# Nanobody variants against a Paraburkholderia LmbE family protein

The starting design is a 116-residue nanobody that sits against an LmbE family protein from Paraburkholderia, using its CDR loops and an adjoining framework surface.

Target: MESNQRLLVISPHLDDAVLSCGLLLAAHPGTVVCTVFTAPPAENITTDWDRAAGFADAFEAMRTRQAEDREALGLLSALPVHLLFRDAQYHASPGADELMTALSQIVAHAKPTRVLMPLGLFHSDHVMVANACLALMRRQPATRFIAYEDVPYRRMSGVVQERLCDLAKRGYAADAPHALDVPGTTQHERMKRAALDAYRSQLRAFGPEGQASLFSPERYWQLGRDESSRHPQSA

Starting design: QLQLVESGGGLVQAGGSLRLSCTASGSMYDTGWFRQGPGKEREFVAYIGPDGGLTNYADSVKGRFTISRDNAKNTLYLQMNSLKSEDTAVYYCAVSAGYSSPAVVWGKGTRVTVSS

Predicted structure:
């Protein structure tokens, strides 16, 4: 009898959950994917990234990227939730408490048994979301937190190991990913490819070099509190 | 293609200081310094985000090295103080090619040698 797991995947941007967790999503239909940075800026501007993705401006970019995300997640039978935060290119990044509060509300509604969060590799938005999830974890003792390696950056030499060391110093242990079994079937690989292809604008902006690592094996770390950082207290 | 030019490496006595620079041919997003010592694998040294507010340092350099950036000049810096022989390495800058790009551009490296 297989465990009945309710998964919540926290995605920094409109593509990250599929890039890093697409096989997992294919294997677990009905998973909620909550994407943090989905809002256009208050004033319509043009950024280099949005232009590279083929957009005239940020309003077109965010409207289209939201639609691409709904298409991609639909192909995986996943359920999109889009928060109203702006990413760093729009110069209105959220505060840490505001982000943690919003994520706490999503957890209260989705009631997951497991939360998948970014490990927080290199990209400042990824680090920001990961840190908010760590703060949330301290307030959610009944929920298991699993970090996924951010596929765009995990190949950077030393970045994964340095982030794991940083987590350990913050009092978080990360155990090898034996706690999460993700089958790599041919069918699941085809589903992930189809979902990634729905992010047409982002694939355009990535270019051939940026696309080279998109189908790297998915990797996960079970997170917990480091017991060495706890002191027995009291009477 | 984004081009990176590092400078500022050289020979310095232990306890001394050096400042490395990395100038990009265009806008930089997430940026960092990495290093590879003799016979060692490349390791992370320091990170700074696009607005300059978020930073992170390897334990081995924390308190001695400072990363900074000047976005108007497309330049990344590493101020290295209290240098030790273990800091001897080729230092590389790494820059995201675009805001959310999985492509990271690496510099060719600048050599730092710390003598006793």
């Amino acid at each position: 009898m297989e465990s009945n797991q309710r998964l919540l995947v926290i995605s920094p941007h409109l593509d990250d959950a599929v890039l890093s967790c697409g096989l997992l999503l294919a294997a677990h239909p009905g998973t909620v994917v909550c994407t943090v940075f989905t809002a256009p800026p208050a004033e319509n501007i043009t950024t280099d990234w949005d232009r590279a993705a083929g957009f005239a401006d940020a309003f077109e970019a965010m409207r289209t990227r939201q639609a691409e995300d709904r298409e991609a997640l639909g192909l995986l039978s996943a359920l999109p939730v889009h928060l109203l935060f702006r990413d760093a290119q729009y110069h209105a990044s959220p505060g840490a408490d505001e982000l943690m509060t919003a994520l706490s509300q999503i957890v209260a509604h989705a009631k997951p048994t497991r939360v998948l969060m970014p490990l927080g590799l290199f990209h400042s938005d990824h680090v920001m979301v990961a840190n908010a999830c760590l703060a949330l974890m301290r307030r959610q003792p009944a929920t298991r937190f699993i970090a996924y390696e951010d596929v765009p950056y995990r190949r950077m030499s030393g970045v994964v190991q340095e982030r794991l060391c940083d987590l350990a110093k913050r009092g978080y242990a990360a155990d090898a990913p034996h706690a999460l079994d993700v089958p790599g079937t041919t069918q699941h690989e085809r589903m992930k490819r189809a979902a990634l292809d729905a992010y047409r604008s982002q694939l355009r902006a990535f270019g051939p070099e940026g696309q080279a690592s998109l189908f790297s094996p998915e990797r996960y770390w079970q997170l917990g509190r480091d017991e060495s950082s706890r002191h027995p207290q009291s009477a | 293609q984004l081009q990176l030019v590092e400078s500022g490496g050289g020979l310095v006595q232990a306890g001394g200081s050096l400042r490395l620079s990395c100038t990009a041919s265009g806008s930089m997003y997430d940026t960092g310094w990495f290093r590879q010592g003799p016979g060692k694998e490349r390791e992370f040294v320091a990170y700074i985000g696009p607005d300059g507010g978020l930073t992170n340092y390897a334990d081995s350099v924390k308190g001695r090295f400072t990363i900074s950036r000047d976005n108007a000049k497309n330049t990344l810096y590493l101020q290295m103080n209290s240098l030790k022989s273990e800091d001897t390495a080729v230092y590389y800058c790494a820059v995201s090619a675009g805001y959310s790009s999985p492509a990271v551009v690496w510099g060719k490296g600048t050599r730092v040698t710390v003598s006793s």

Structures and outcomes alike are computed, with nothing measured experimentally. Numbering is sequential along each chain and follows no antibody scheme.

In the binder's CDR3, Tyr99 lies among target Trp49, Asp87 and His123, while Pro102 meets a largely nonpolar patch. Binder Asp30 and Tyr47 engage target Phe122 through Ser124. Binder Phe34 and Val104 touch target Met156, and binder Asp59 forms a salt bridge with target Lys169.

## Round 1: Y47L and Y99S

Binder Tyr47 hydrogen-bonds to the target backbone at Phe122 and Ser124, and binder Tyr99 to target His13, Asp87 and Asp125. Replacing them with leucine and serine leaves predicted affinity about level, so the starting design stays.

Leu47 still touches target Phe122, and Ser99 bonds to target Asp87. New contacts, including binder Tyr29 against target Gln89, may offset the lost rings.

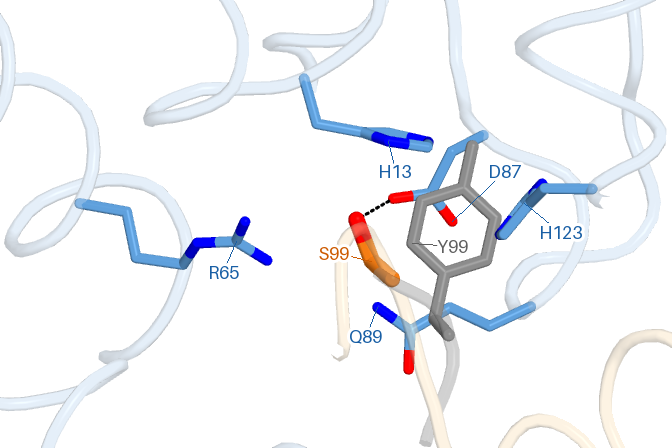
Y99S near target His13, Asp87 and His123, with the old binder overlaid on the new pose (old side chain gray, new orange, target blue). In every panel, a dashed line is a polar contact in that particular model; only those that persist from model to model count as bonds in the text.

## Round 2: D30A

Binder Asp30 rests against target Phe122 and His123 and hydrogen-bonds to both side chain and backbone of Ser124. Alanine here is expected to reduce affinity greatly. No reliable pose emerges, plausibly because a methyl group cannot replace the carboxylate's anchoring bonds.

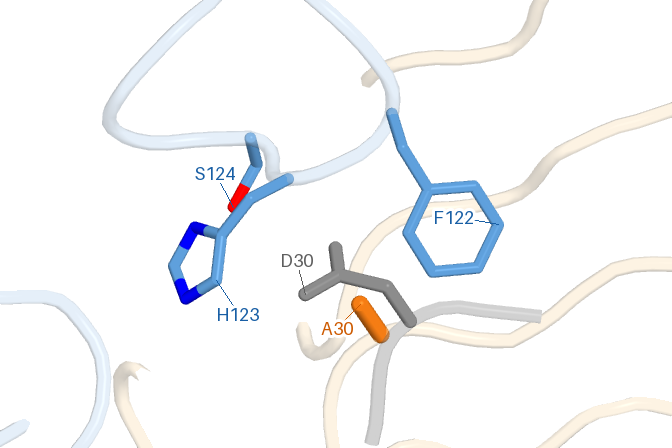
D30A beside target Phe122, His123 and Ser124.

## Round 3: S101W

Tryptophan replaces binder Ser101, which touches target Trp49 and bonds through its backbone to target Tyr153. The variant scores far below the starting design. Its placement is uncertain, but the indole is probably too bulky for this part of the loop.

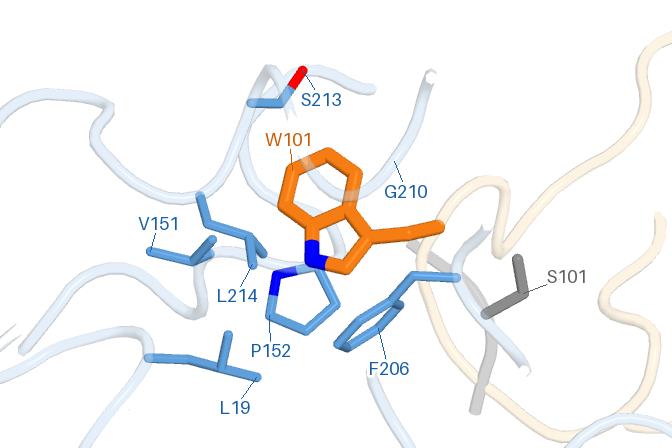
S101W with target Pro152, Phe206 and Leu214.

## Round 4: T31D and G98Y

Binder Thr31 grazes target Phe122, and binder Gly98 grazes target Trp49. With aspartate and tyrosine in their places, the design is expected to be a much weaker binder.

The complex has no dependable arrangement. A charge beside a nonpolar ring could be responsible, as could losing glycine's compactness and flexibility.

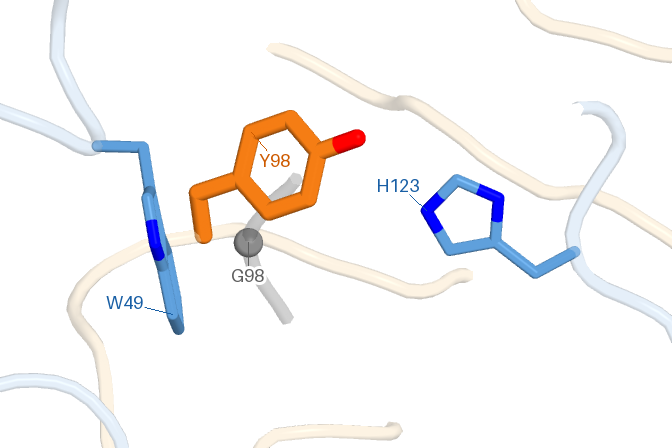
G98Y near target Trp49 and His123, with the variant overlaid on the earlier pose.

## Round 5: D30G and P50W

Glycine removes the binder Asp30 side chain that bonds to target Ser124, while tryptophan replaces binder Pro50, which only brushes that serine. Together they are expected to reduce affinity.

The new contacts cannot be assigned with confidence. Losing the carboxylate is a likely cause, given round 2, though the tryptophan's share is unknown.

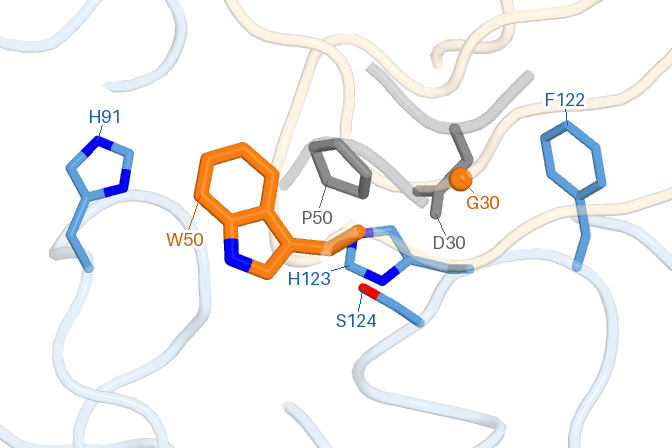
D30G and P50W with target His91, Phe122, His123 and Ser124.

## Round 6: A103Y

Binder Ala103, lying against target Glu209, becomes tyrosine. The result scores below the starting design. Its pose is unresolved; a large ring may keep the loop from settling against the target helix.

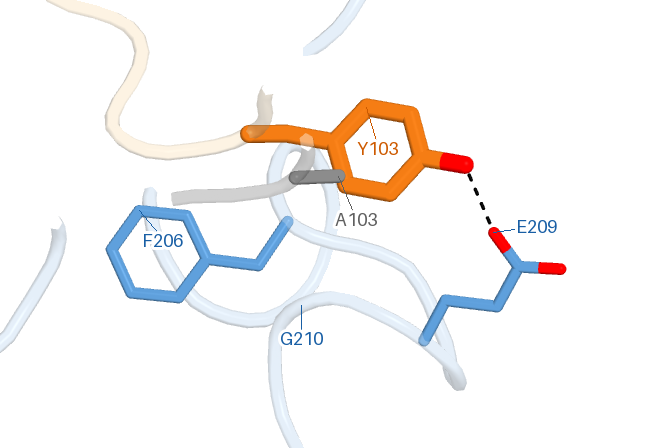
A103Y near target Phe206, Glu209 and Gly210.

## Round 7: Y47N and S100N

Asparagine replaces both binder Tyr47, which contacts target Phe122 and Ser124, and binder Ser100, which touches target Trp49. The pair is expected to enhance affinity, and both edits are carried forward.

Asn47 keeps the bond to the target's Phe122 backbone. Asn100 touches target His13 and Trp49 and bonds to His123, although binder Tyr99 loses its bond to target His13. The amide at 100 may suit these histidines, but neither edit is tested alone.

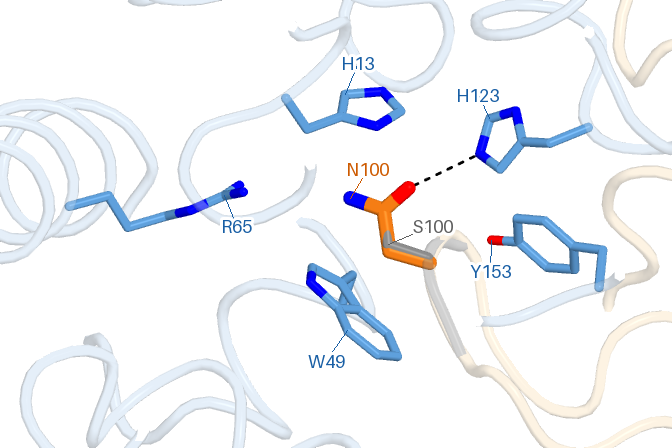
S100N among target His13, Trp49, His123 and Tyr153.

## Round 8: P102I

Binder Pro102 nestles against target Pro152, Phe206, Gly210 and Leu214. Changing it to isoleucine gives a variant that scores far below the best design so far and cannot be placed reliably. Since isoleucine is also nonpolar, proline's compact shape or backbone constraint probably matters.

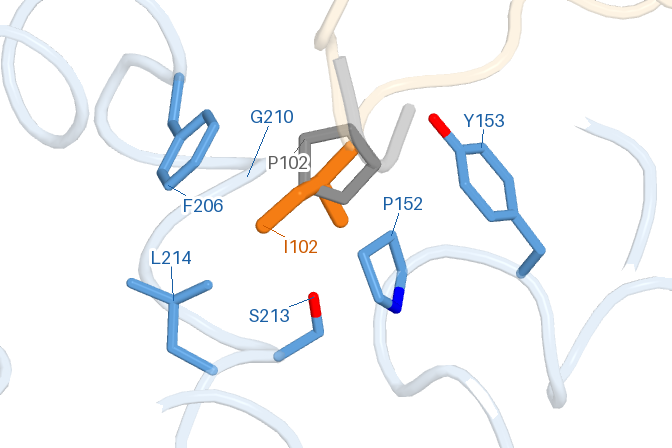
P102I with target Pro152, Phe206, Gly210 and Leu214.

## Round 9: L54I

Binder Leu54, now touching only target Ser124, becomes isoleucine. Expected affinity hardly changes, and leucine stays. Ile54 also reaches target Val127 and Met128, but these extra contacts bring no evident benefit.

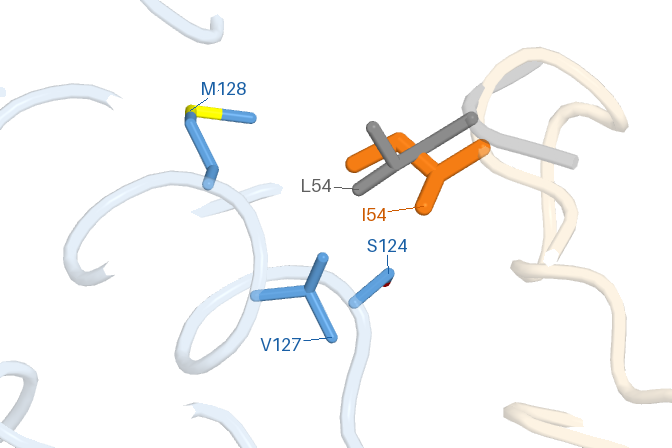
L54I beside target Ser124, Val127 and Met128.

## Round 10: G98L and P102F

Leucine replaces binder Gly98, at the edge of target Trp49, and phenylalanine replaces binder Pro102, in the patch around target Phe206. A much weaker binder is expected.

No trustworthy pose results. Losing proline could be enough, as round 8 suggests, though bulk at 98 may contribute.

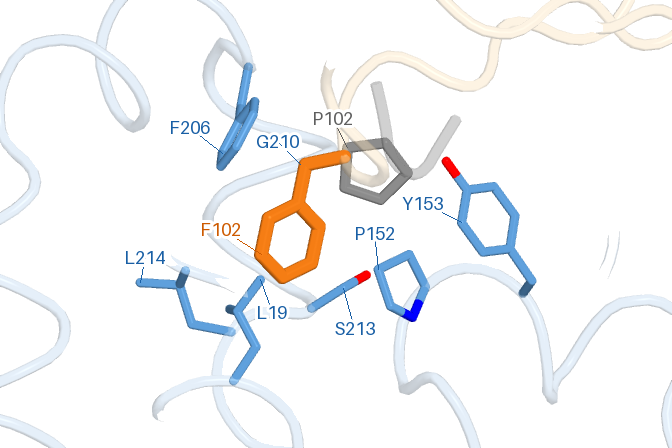
P102F with target Pro152, Phe206 and Leu214.

## Round 11: N100Y

Binder Asn100, which touches target His13 and Trp49 and bonds to His123, becomes tyrosine. This edit is expected to reduce affinity.

Tyr100 hydrogen-bonds to target Arg65, Asp87 and Gln89, but the His123 bond disappears and binder Tyr99 loses contact with target Trp49. The ring seems to gain its partners at the expense of a more favorable arrangement.

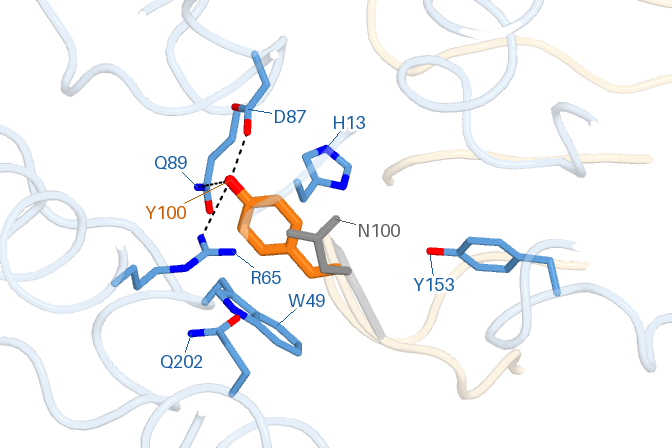
N100Y among target Trp49, Arg65, Asp87 and Gln89.

## Round 12: L54F

Phenylalanine replaces binder Leu54 next to target Ser124. The variant scores above the best design so far, and the edit is kept.

Phe54 lies against target Ser124 and Val127. Isoleucine reaches both without benefit, so the advantage may come from how a flat ring fits the helix surface.

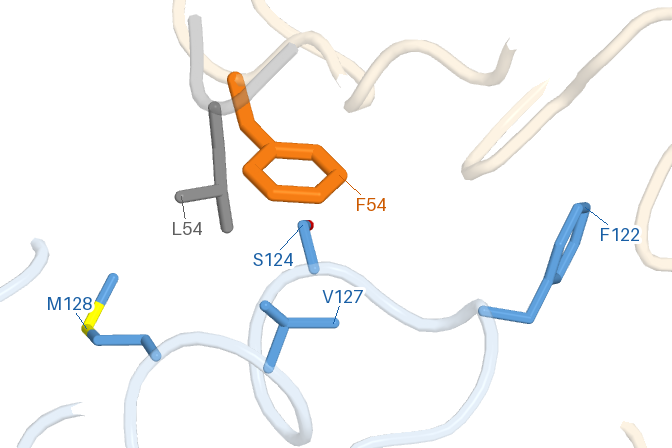
L54F near target Phe122, Ser124, Val127 and Met128.

## Round 13: P50Q and P102L

Binder Pro50, in faint contact with target Ala88 and Ser124, becomes glutamine, and binder Pro102, on the nonpolar patch, becomes leucine. The combination is expected to reduce affinity sharply.

Gln50 touches target His91, and Leu102 keeps proline's partners while adding target Val151. However, binder Asp30 and Asn100 both lose bonds to target His123. Removing one or both prolines may disturb the loop geometry behind those bonds.

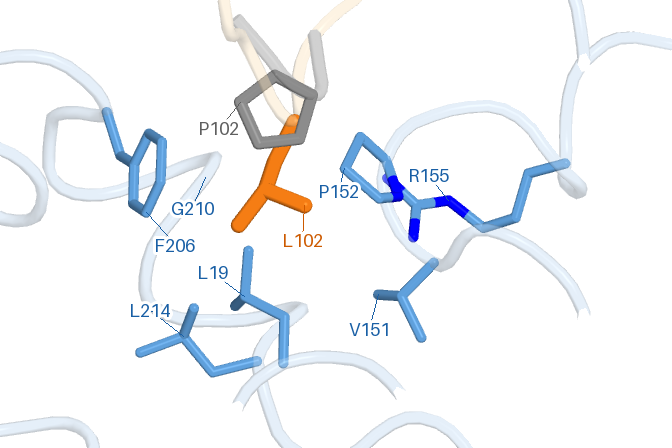
P102L among target Val151, Pro152, Phe206 and Leu214.

## Round 14: S96D and N100Q

Aspartate replaces binder Ser96, which skims target Phe122 and Tyr153, and glutamine replaces binder Asn100, beside target His13, Trp49 and His123. This design is expected to be a weaker binder.

The pose shifts. Asp96 bonds to target Tyr153, while Gln100 leaves the histidines and only brushes target Ala52 and Ala205. The longer amide may fit poorly, though either edit could drive the movement.

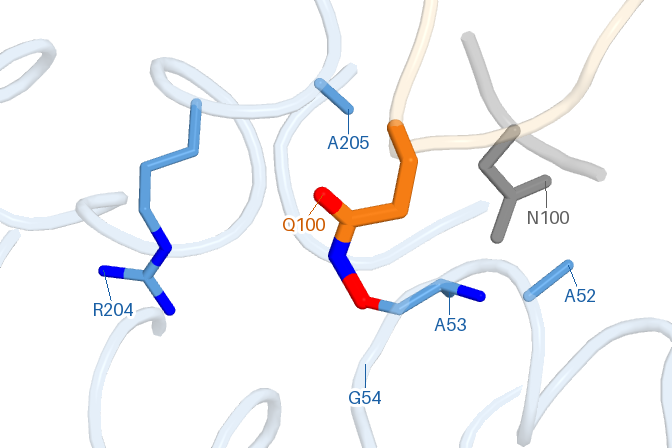
N100Q near target Ala52 and Ala205, with the old binder overlaid on the new pose.

## Round 15: T31V

Binder Thr31, in marginal contact with target Phe122, becomes the similarly shaped valine. The variant is expected to be a stronger binder and becomes the best design so far.

Val31 still only grazes that ring, but binder Asn100 gains a backbone hydrogen bond to target Tyr153. The local contacts do not explain the gain; exchanging a hydroxyl for a methyl may help position CDR3 indirectly.

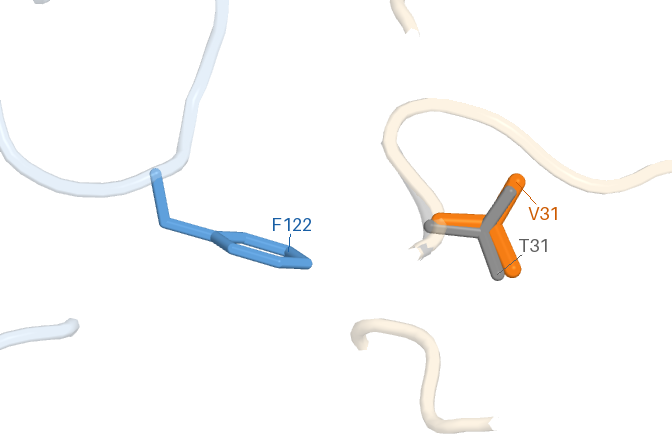
T31V beside target Phe122.

## Round 16: A103Q

Glutamine replaces binder Ala103 against target Glu209. It scores below the best design so far, so alanine stays.

Gln103 bonds to that glutamate, but the backbone bond from binder Asn100 to target Tyr153 is lost. As with tyrosine here, a larger side chain may unsettle the loop.

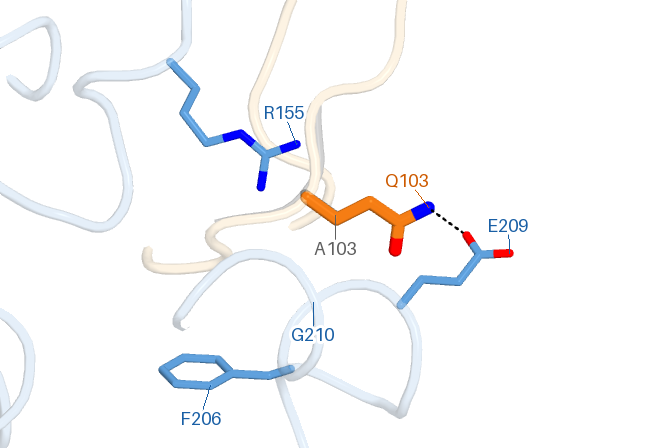
A103Q near target Arg155, Phe206 and Glu209.

## The best design and what the target favors

The best design overall comes from round 15 and carries T31V, Y47N, L54F and S100N. It scores far above the starting design, and its interface is predicted with confidence.

Final design: QLQLVESGGGLVQAGGSLRLSCTASGSMYDVGWFRQGPGKEREFVANIGPDGGFTNYADSVKGRFTISRDNAKNTLYLQMNSLKSEDTAVYYCAVSAGYNSPAVVWGKGTRVTVSS

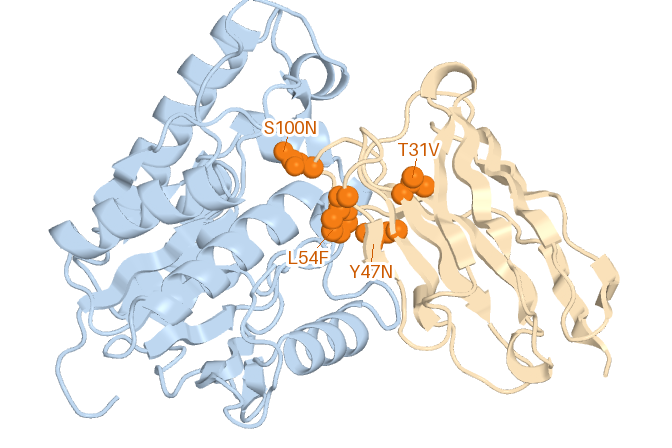
The final complex, with the target pale blue, the binder pale orange and side chains that differ from the start as orange spheres.

The predictions favor an aspartate at binder position 30 to hydrogen-bond with target Ser124, and a proline at 102 against target Pro152, Phe206 and Leu214. The proline's neighbors do best small, as Ser101 and Ala103. An aromatic ring is favored at binder position 54 and valine at 31. Asparagines at 47 and 100 are favored as a pair, bonding to the target's Phe122 backbone and to His123. Binder Tyr99 makes extensive contacts, yet its replacement alongside Y47L is tolerated.

The predictions argue against removing binder Asp30 or Pro102, enlarging positions 101 or 103, or placing tyrosine at 100. Bulk at 98 and glutamine at 100 are suspect, though tried only with other edits. Added contacts tend not to pay when existing bonds to target His123 or Tyr153 are lost.